The binder covers a patch of a SnoaL-like domain-containing protein from Alphaproteobacteria. This surface consists of a strand rich in arginine, a neighboring helix with alanines and larger hydrophobic side chains, and loops bearing charged residues. The binder is a helical miniprotein of 94 residues.

Target sequence: MSADDERSAFHNALLAWAAGDLEHVLALLAEDVVYVVNVDGTKVPYASSATGREDVRRRFELLLDTFVVDSYTVESLVHEPDFSRAAVVGNYTHKATGERIRLRFRMRGWVENGLLTRVEELHDAAYVEAFARLVEHLQARLSSQSPDC

Starting binder: MPRRPLTEVQRQSVEQVLEDYVLELRAAGIPVDEEEERFLRRVLERLFREGYSSILAEAFRESGGLYDSDAFKAVLYRRLDRELEAFRRRRARR

The two are predicted to dock like this:
């Protein structure tokens, strides 16, 4: 197995996510992985940072409880000396409101011994937070308009 | 009516947008001075407090009913362009 095969854990994790294979994604993470997202996790819980594979699992499960992942595309991937970086586009449907969102963002991955030890999600944080506030507002309106919604 | 101060994370979000916008202007050869940066910061704080709702609505219409991050950025930057131009015209009349 070549060094390039070890670096492909990042790409394989992105492809596994695109395929809806959460267990495969988690199997490519180190047990003590550091997962960093540049948004306020208290405002956007499904985009929160996490440390450790089990906390990352919980964060991913919250995301999947909240959204349908309609598509996830790796538009580019570049191997740097110490990490790999990717540009990605995700299309999601917010389950509770039906609102659809398309996110273009960057990711970075660090691999040691075939496992991801650090992952970074780099968003336009203003946009991610604005959408989260919108759907929270819409959910509150739907609840207050009972019974006919 | 008193406004609550932004949290540290909220301030960082505003500063990130400001820095990115100013860098794009400078890359295009458009200078931005300190007074203009302070003005743009105030604009962005206002937009943040409003939940960027006018930006989201305009971007939604432009994208044909989709919330799209590229459209959001384009609409936001056009708003900042208009605000800066208006500020520059007001300052030039002083």
């Amino acid at each position: 197995m070549s060094a390039d095969d070890e670096r492909s854990a990042f790409h394989n994790a992105l492809l596994a996510w695109a395929a809806g294979d959460l267990e495969h994604v988690l199997a490519l993470l180190a047990e003590d992985v550091v997962y960093v997202v540049n948004v306020d996790g208290t405002k956007v819980p499904y985009a929160s940072s996490a440390t450790g594979r089990e906390d990352v699992r919980r964060r991913f499960e919250l995301l999947l409880d909240t959204f349908v992942v309609d598509s996830y595309t790796v538009e580019s991937l570049v191997h740097e000396p110490d990490f790999s970086r990717a540009a990605v586009v995700g299309n999601y449907t917010h389950k509770a409101t039906g609102e659809r969102i398309r996110l273009r963002f960057r990711m970075r991955g660090w691999v040691e011994n075939g496992l991801l030890t650090r992952v970074e999600e780099l968003h336009d944080a203003a946009y991610v937070e604005a959408f989260a506030r919108l759907v929270e507002h819409l959910q509150a309106r739907l609840s207050s308009q009972s019974p006919d919604c | 009516m008193p406004r609550r101060p932004l949290t540290e994370v909220q301030r960082q979000s505003v500063e990130q947008v400001l820095e990115d916008y100013v860098l794009e202007l400078r890359a295009a050869g458009i200078p931005v001075d300190e007074e203009e940066e302070r003005f743009l910061r105030r604009v962005l704080e206002r937009l943040f407090r409003e939940g960027y709702s006018s930006i989201l609505a305009e971007a939604f219409r432009e994208s044909g009913g989709l919330y799209d991050s590229d459209a959001f950025k384009a609409v936001l930057y056009r708003r900042l362009d208009r605000e800066l131009e208006a500020f520059r015209r007001r300052r030039a009349r002083r």

All structures here are computed, and every verdict on binding comes from a prediction about the interface, not from a measurement. Each trial mutates the working design, the best one so far, and is compared with it.

What does D68->W do? The binder's D68, in the loop before helix 4, forms a salt bridge with target R102, and its backbone hydrogen-bonds to target Y127.

Result: Predicted binding is much weaker, and the variant cannot be placed on the target with confidence. Tryptophan removes the charge that pairs with R102, and its bulk may not fit the loop. The starting design stays.

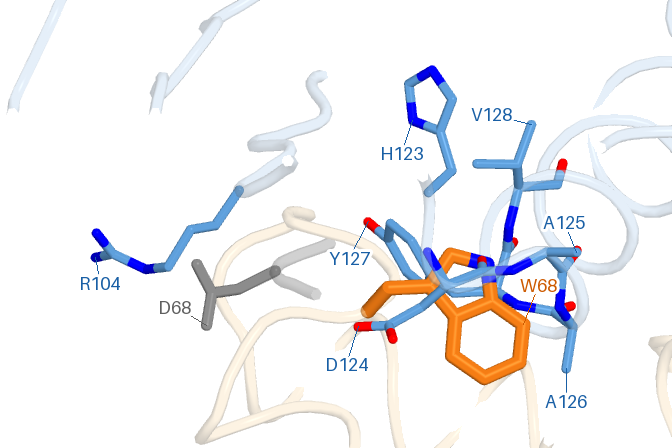
D68->W laid onto the earlier design's pose near target R104 and H123 to V128, with the old side chain gray, the new one orange and target residues blue. Each close-up shows one of several predicted models, with close polar atoms joined by dashes; the text counts only contacts that most of the models share.

How does V9->M fare? Binder V9, in helix 1, rests against target D40.

Result: The variant is a better predicted binder and becomes the working design. M9 still touches D40, and its longer side chain may fill the space better. Elsewhere, binder L56 and S69 gain packing on target L134 and L103, while D68 loses its bond to Y127.

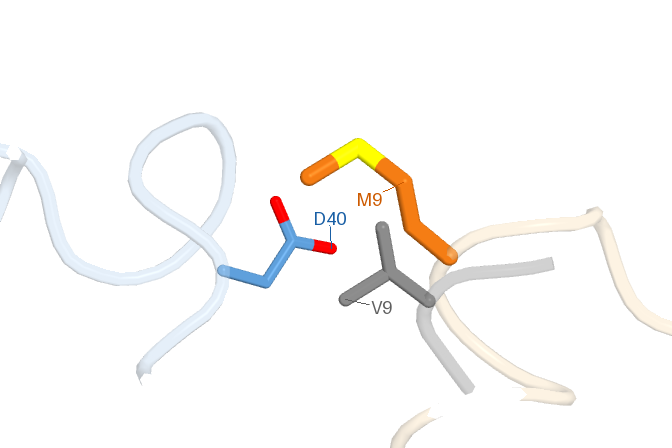
V9->M beside target D40.

What follows from M9->F + L66->F? Binder M9 touches target D40, and loop residue L66 lies against target R100, I101 and R102.

Result: Predicted binding is stronger, and both mutations are carried forward. F9 reaches V39 as well as D40, while F66 keeps R100 and R102 but leaves I101. Flat rings may suit both the loop surface and the arginine side chains, though neither mutation can be credited alone.

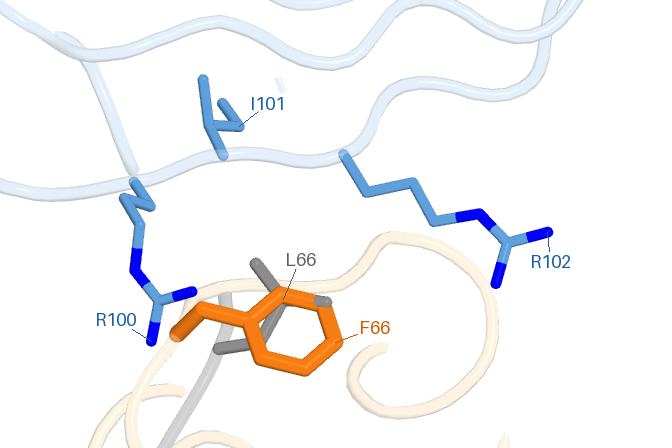
L66->F beside target R100, I101 and R102.

What is the effect of Q10->E? Binder Q10, in helix 1, has no lasting contact with the target.

Result: The mutation is computed to be favorable and joins the working design. E10 forms a salt bridge with target K43. That new charge pair is the likely benefit, even though the binder's R4 now also sits near the positive K43.

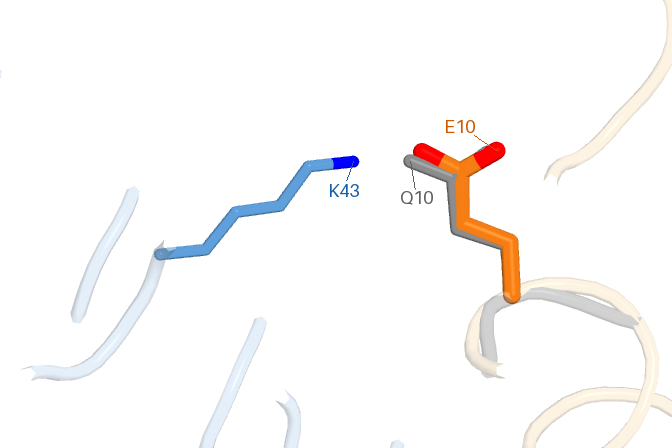
Q10->E beside target K43.

What happens with F72->V? Binder F72, in helix 4, lies across A126, Y127 and A130 of the target helix.

Result: This is a much poorer predicted binder. V72 reaches only Y127, and helix 1 rearranges its contacts, with S13 and Q16 losing their original hydrogen bonds. The small target alanines probably leave room that a ring fills and valine cannot.

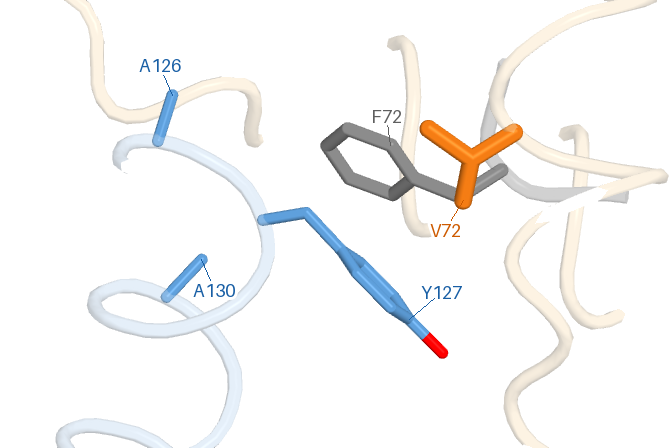
F72->V beside target A126, Y127 and A130.

How does the pair F9->Y + Q16->H compare? In binder helix 1, F9 packs against target V39 and D40, and Q16 hydrogen-bonds to the backbone of target H123 and A125.

Result: Predicted binding is weaker, so neither is kept. Y9 gains hydrogen bonds to E129 and the D40 backbone but loses V39, while H16 makes no stable contact. Binder S13 also loses its bond to E129. The new bonds apparently do not repay these losses, but the two mutations' effects cannot be separated.

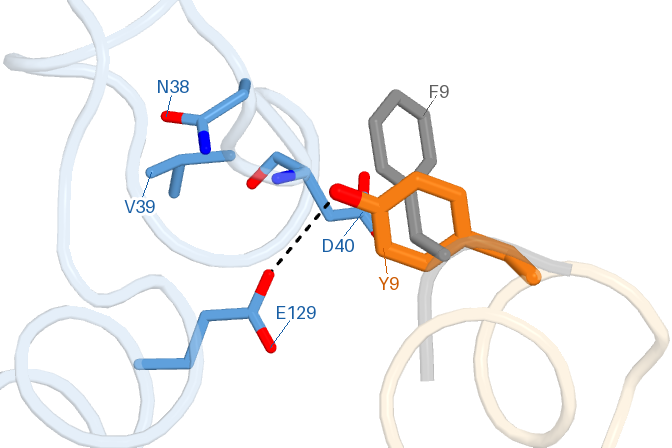
F9->Y beside target N38, V39, D40 and E129.

What comes of D70->E? Binder D70, near the start of helix 4, packs against target R104 and forms a salt bridge with it.

Result: The mutation is computed to be unfavorable. E70 makes the same contacts, so they do not explain the decline. Holding a longer, more flexible side chain in place may carry a cost.

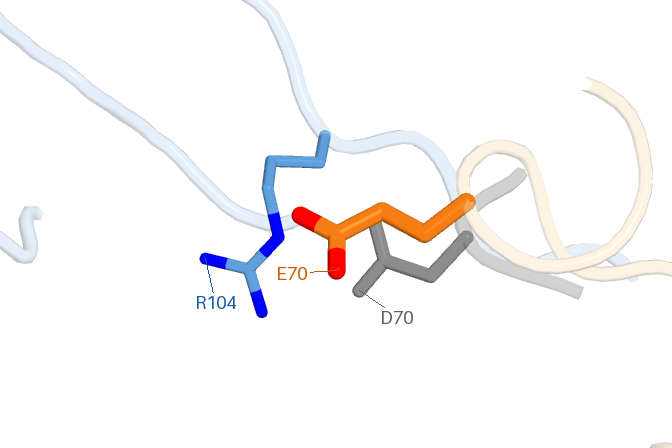
D70->E beside target R104.

What about S69->P? Binder S69 opens helix 4, hydrogen-bonds to the backbone of target R102 and R104, and both bonds to and packs against target Y127.

Result: Predicted binding is about the same, and the working design keeps serine. P69 loses the hydrogen bonds and packs against R102 and Y127. Proline often suits the first turn of a helix, so its rigidity and packing may offset the loss.

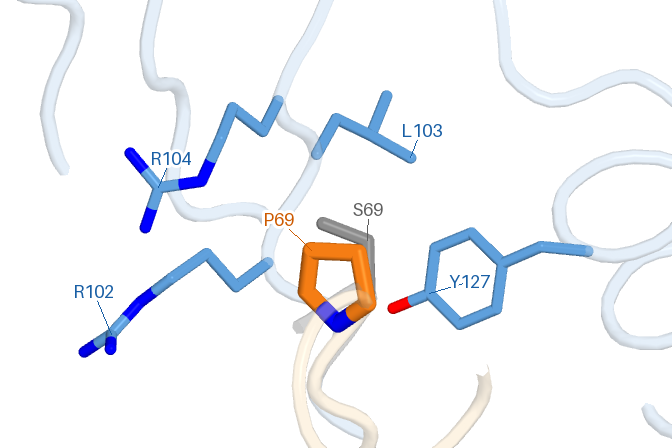
S69->P beside target R102, L103, R104 and Y127.

Where does Y67->I lead? This binder loop residue packs against target E99, I101, F131 and L134, while its backbone bonds to Y127 and pairs with the strand at R100 and R102.

Result: The variant is a far poorer predicted binder. I67 keeps the backbone bonds and most packing partners, adding Y127 but losing E99. Binder Q16 and D68 also lose hydrogen bonds. The hydrophobic site between strand and helix probably needs the ring's breadth and reach.

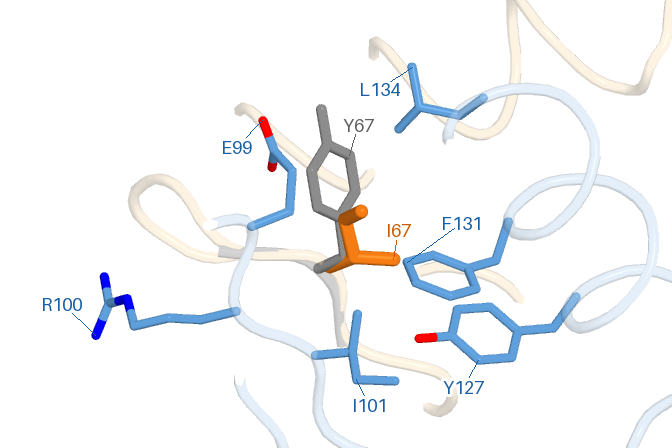
Y67->I among target E99, R100, I101, Y127, F131 and L134.

What do G51->T + F60->L do together? Binder G51, in the loop after helix 2, grazes target A130 and R133, and F60, in helix 3, only brushes target E99.

Result: The pair is computed to be strongly unfavorable. T51 just grazes A130, and L60 has no persistent contact. Binder F48 loses its backbone bond to R133, and L56 shifts from L134 to Y127. Threonine may distort the turn, or leucine may alter the binder's core; this trial cannot distinguish them.

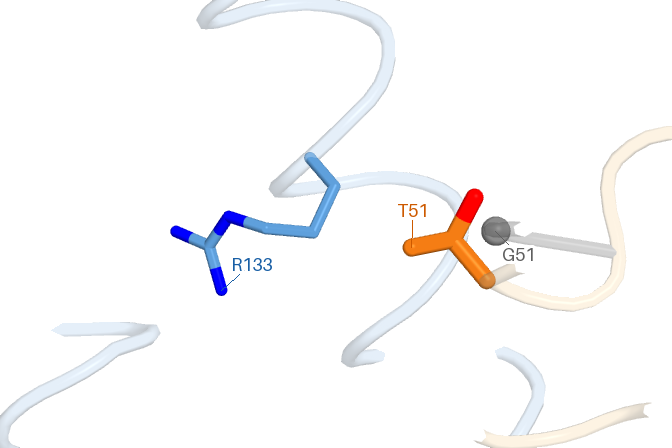
G51->T beside target R133.

How does E10->D turn out? Binder E10 forms a salt bridge with target K43.

Result: Predicted binding is weaker. D10 keeps the bridge but also sits close to the negatively charged target D40. Glutamate's extra length probably lets it reach the lysine with less repulsion.

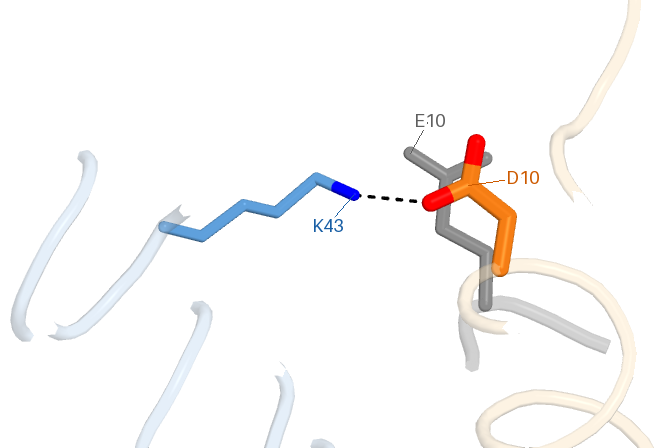
E10->D beside target K43.

What does S13->G bring? Binder S13, in helix 1, touches target A125 and hydrogen-bonds to target E129.

Result: This is a poorer predicted binder. G13 loses both contacts, and binder Q16 loses its bond to A125. Besides removing the hydroxyl, glycine may loosen the helix.

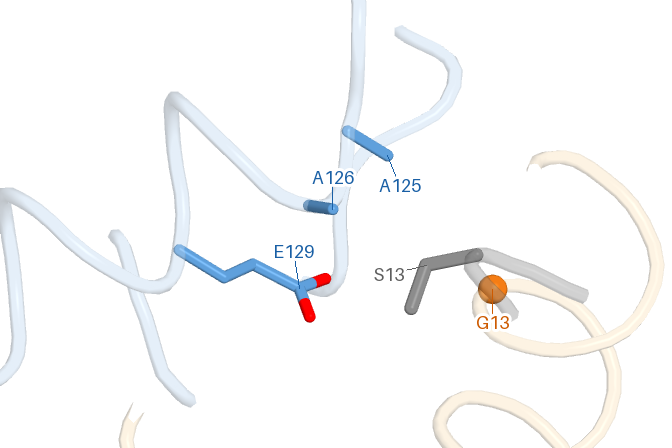
S13->G beside target A125, A126 and E129.

What happens with G65->W? Binder G65, in the loop leading to helix 4, hydrogen-bonds through its backbone to target R100.

Result: Predicted binding is far weaker. W65 loses that bond and only skims R100. Glycine can adopt backbone angles that are costly for other residues, so tryptophan may strain the loop that meets the strand.

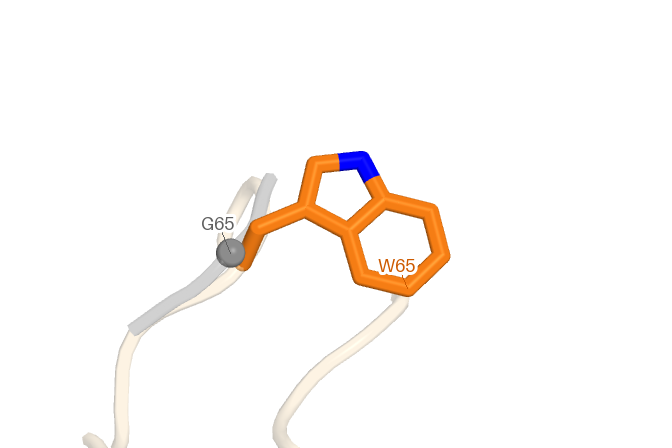
G65->W, with no target residue close enough to be drawn.

How does Y52->F compare? Binder Y52, in the loop before helix 3, packs against target A126 and A130.

Result: The mutation is computed to be unfavorable. F52 retains only A126, and binder S13 and Q16 lose their hydrogen bonds to the target. The hydroxyl may help position the ring, although it had no evident bond to the target itself.

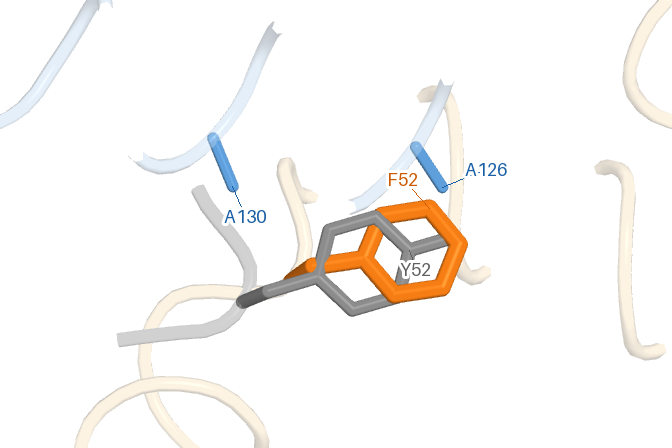
Y52->F beside target A126 and A130.

What is the effect of Q16->R? Binder Q16 hydrogen-bonds to the backbone of target H123 and A125.

Result: The variant is a poorer predicted binder. R16, like histidine earlier, finds no stable contact, and binder D68 loses its bond to Y127. Glutamine's amide, which both donates and accepts hydrogen bonds, seems well matched to this exposed backbone.

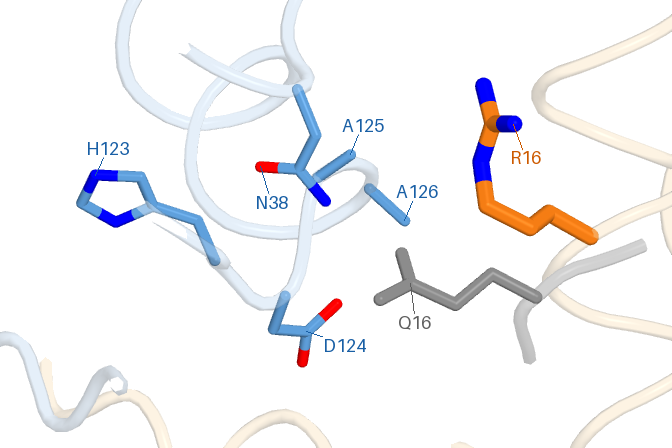
Q16->R near target N38 and H123 to A126.

What comes of G65->Y? The binder's glycine here contributes a backbone hydrogen bond to target R100.

Result: Predicted binding is weaker, though less so than with tryptophan. Y65 keeps the bond, so the contacts offer no explanation. Both substitutions fit the idea that this loop prefers glycine's conformational freedom.

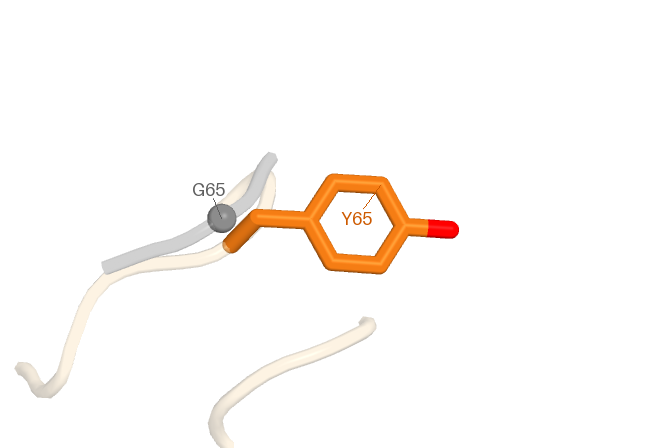
G65->Y, with no target residue near enough to be shown.

How does F72->N fare? The ring of binder F72 covers target A126, Y127 and A130.

Result: The mutation is computed to be strongly unfavorable. Like valine, N72 touches only Y127, and binder S13 and Q16 again lose their hydrogen bonds. A polar and a hydrophobic replacement behave alike, suggesting that the ring's size and shape matter.

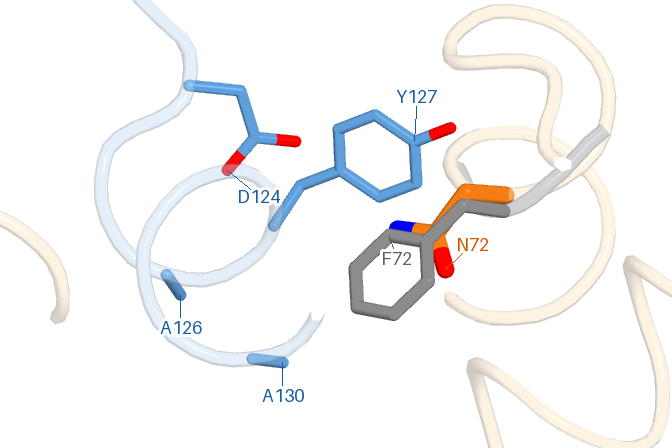
F72->N beside target D124, A126, Y127 and A130.

What follows from G51->A + Y52->F? In the binder, G51 lightly touches target A130 and R133, and Y52 packs against target A126 and A130.

Result: This is a much poorer predicted binder, with no reliable placement on the target. Y52->F alone was less damaging, so alanine appears to add harm, at least in this combination. As the threonine variant also hinted, the turn may have little tolerance for a side chain at position 51.

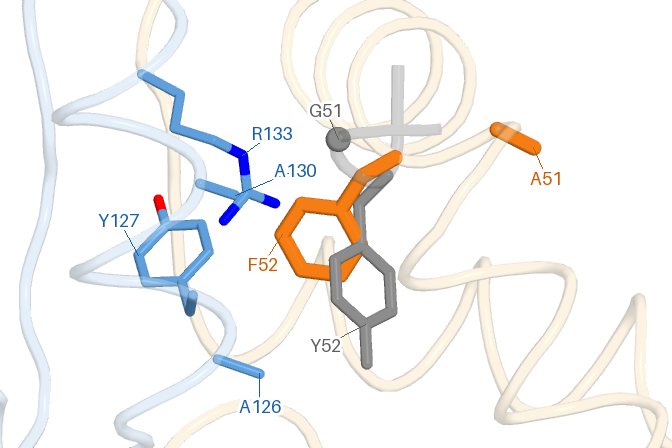
G51->A + Y52->F beside target A126, Y127, A130 and R133.

The best design overall carries V9->F + Q10->E + L66->F. It is a far better predicted binder than the start, and its interface is modelled with confidence.

Final binder: MPRRPLTEFERQSVEQVLEDYVLELRAAGIPVDEEEERFLRRVLERLFREGYSSILAEAFRESGGFYDSDAFKAVLYRRLDRELEAFRRRRARR

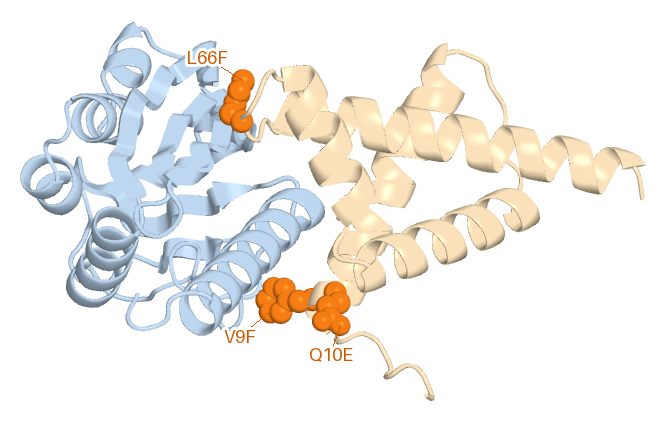
The final complex, with the target pale blue, the binder pale orange and the side chains that differ from the start as orange spheres.

Against this target, the predictions favor aromatic rings on the hydrophobic surface: binder Y67 against target I101, F131 and L134, and binder F72 and Y52 over target A126 and A130. Along the strand, they favor backbone pairing with R100 and R102, and aspartates at binder positions 68 and 70 facing target R102 and R104. Position 69 accepts serine or proline.

In binder helix 1, they favor a large hydrophobic residue at position 9 beside target V39 and D40, with F9 and F66 supported only as a pair. Glutamate suits position 10 opposite target K43, while binder S13 and Q16 supply hydrogen bonds to target E129 and the backbone of H123 and A125.

The predictions argue against shrinking the rings at binder positions 67 and 72, removing the hydroxyl at 52, or putting bulk at 65 or 68. Glycine also appears preferable at 51. Even a swap between aspartate and glutamate is disfavored at 10 and 70, where keeping the salt bridge is not enough to preserve predicted binding.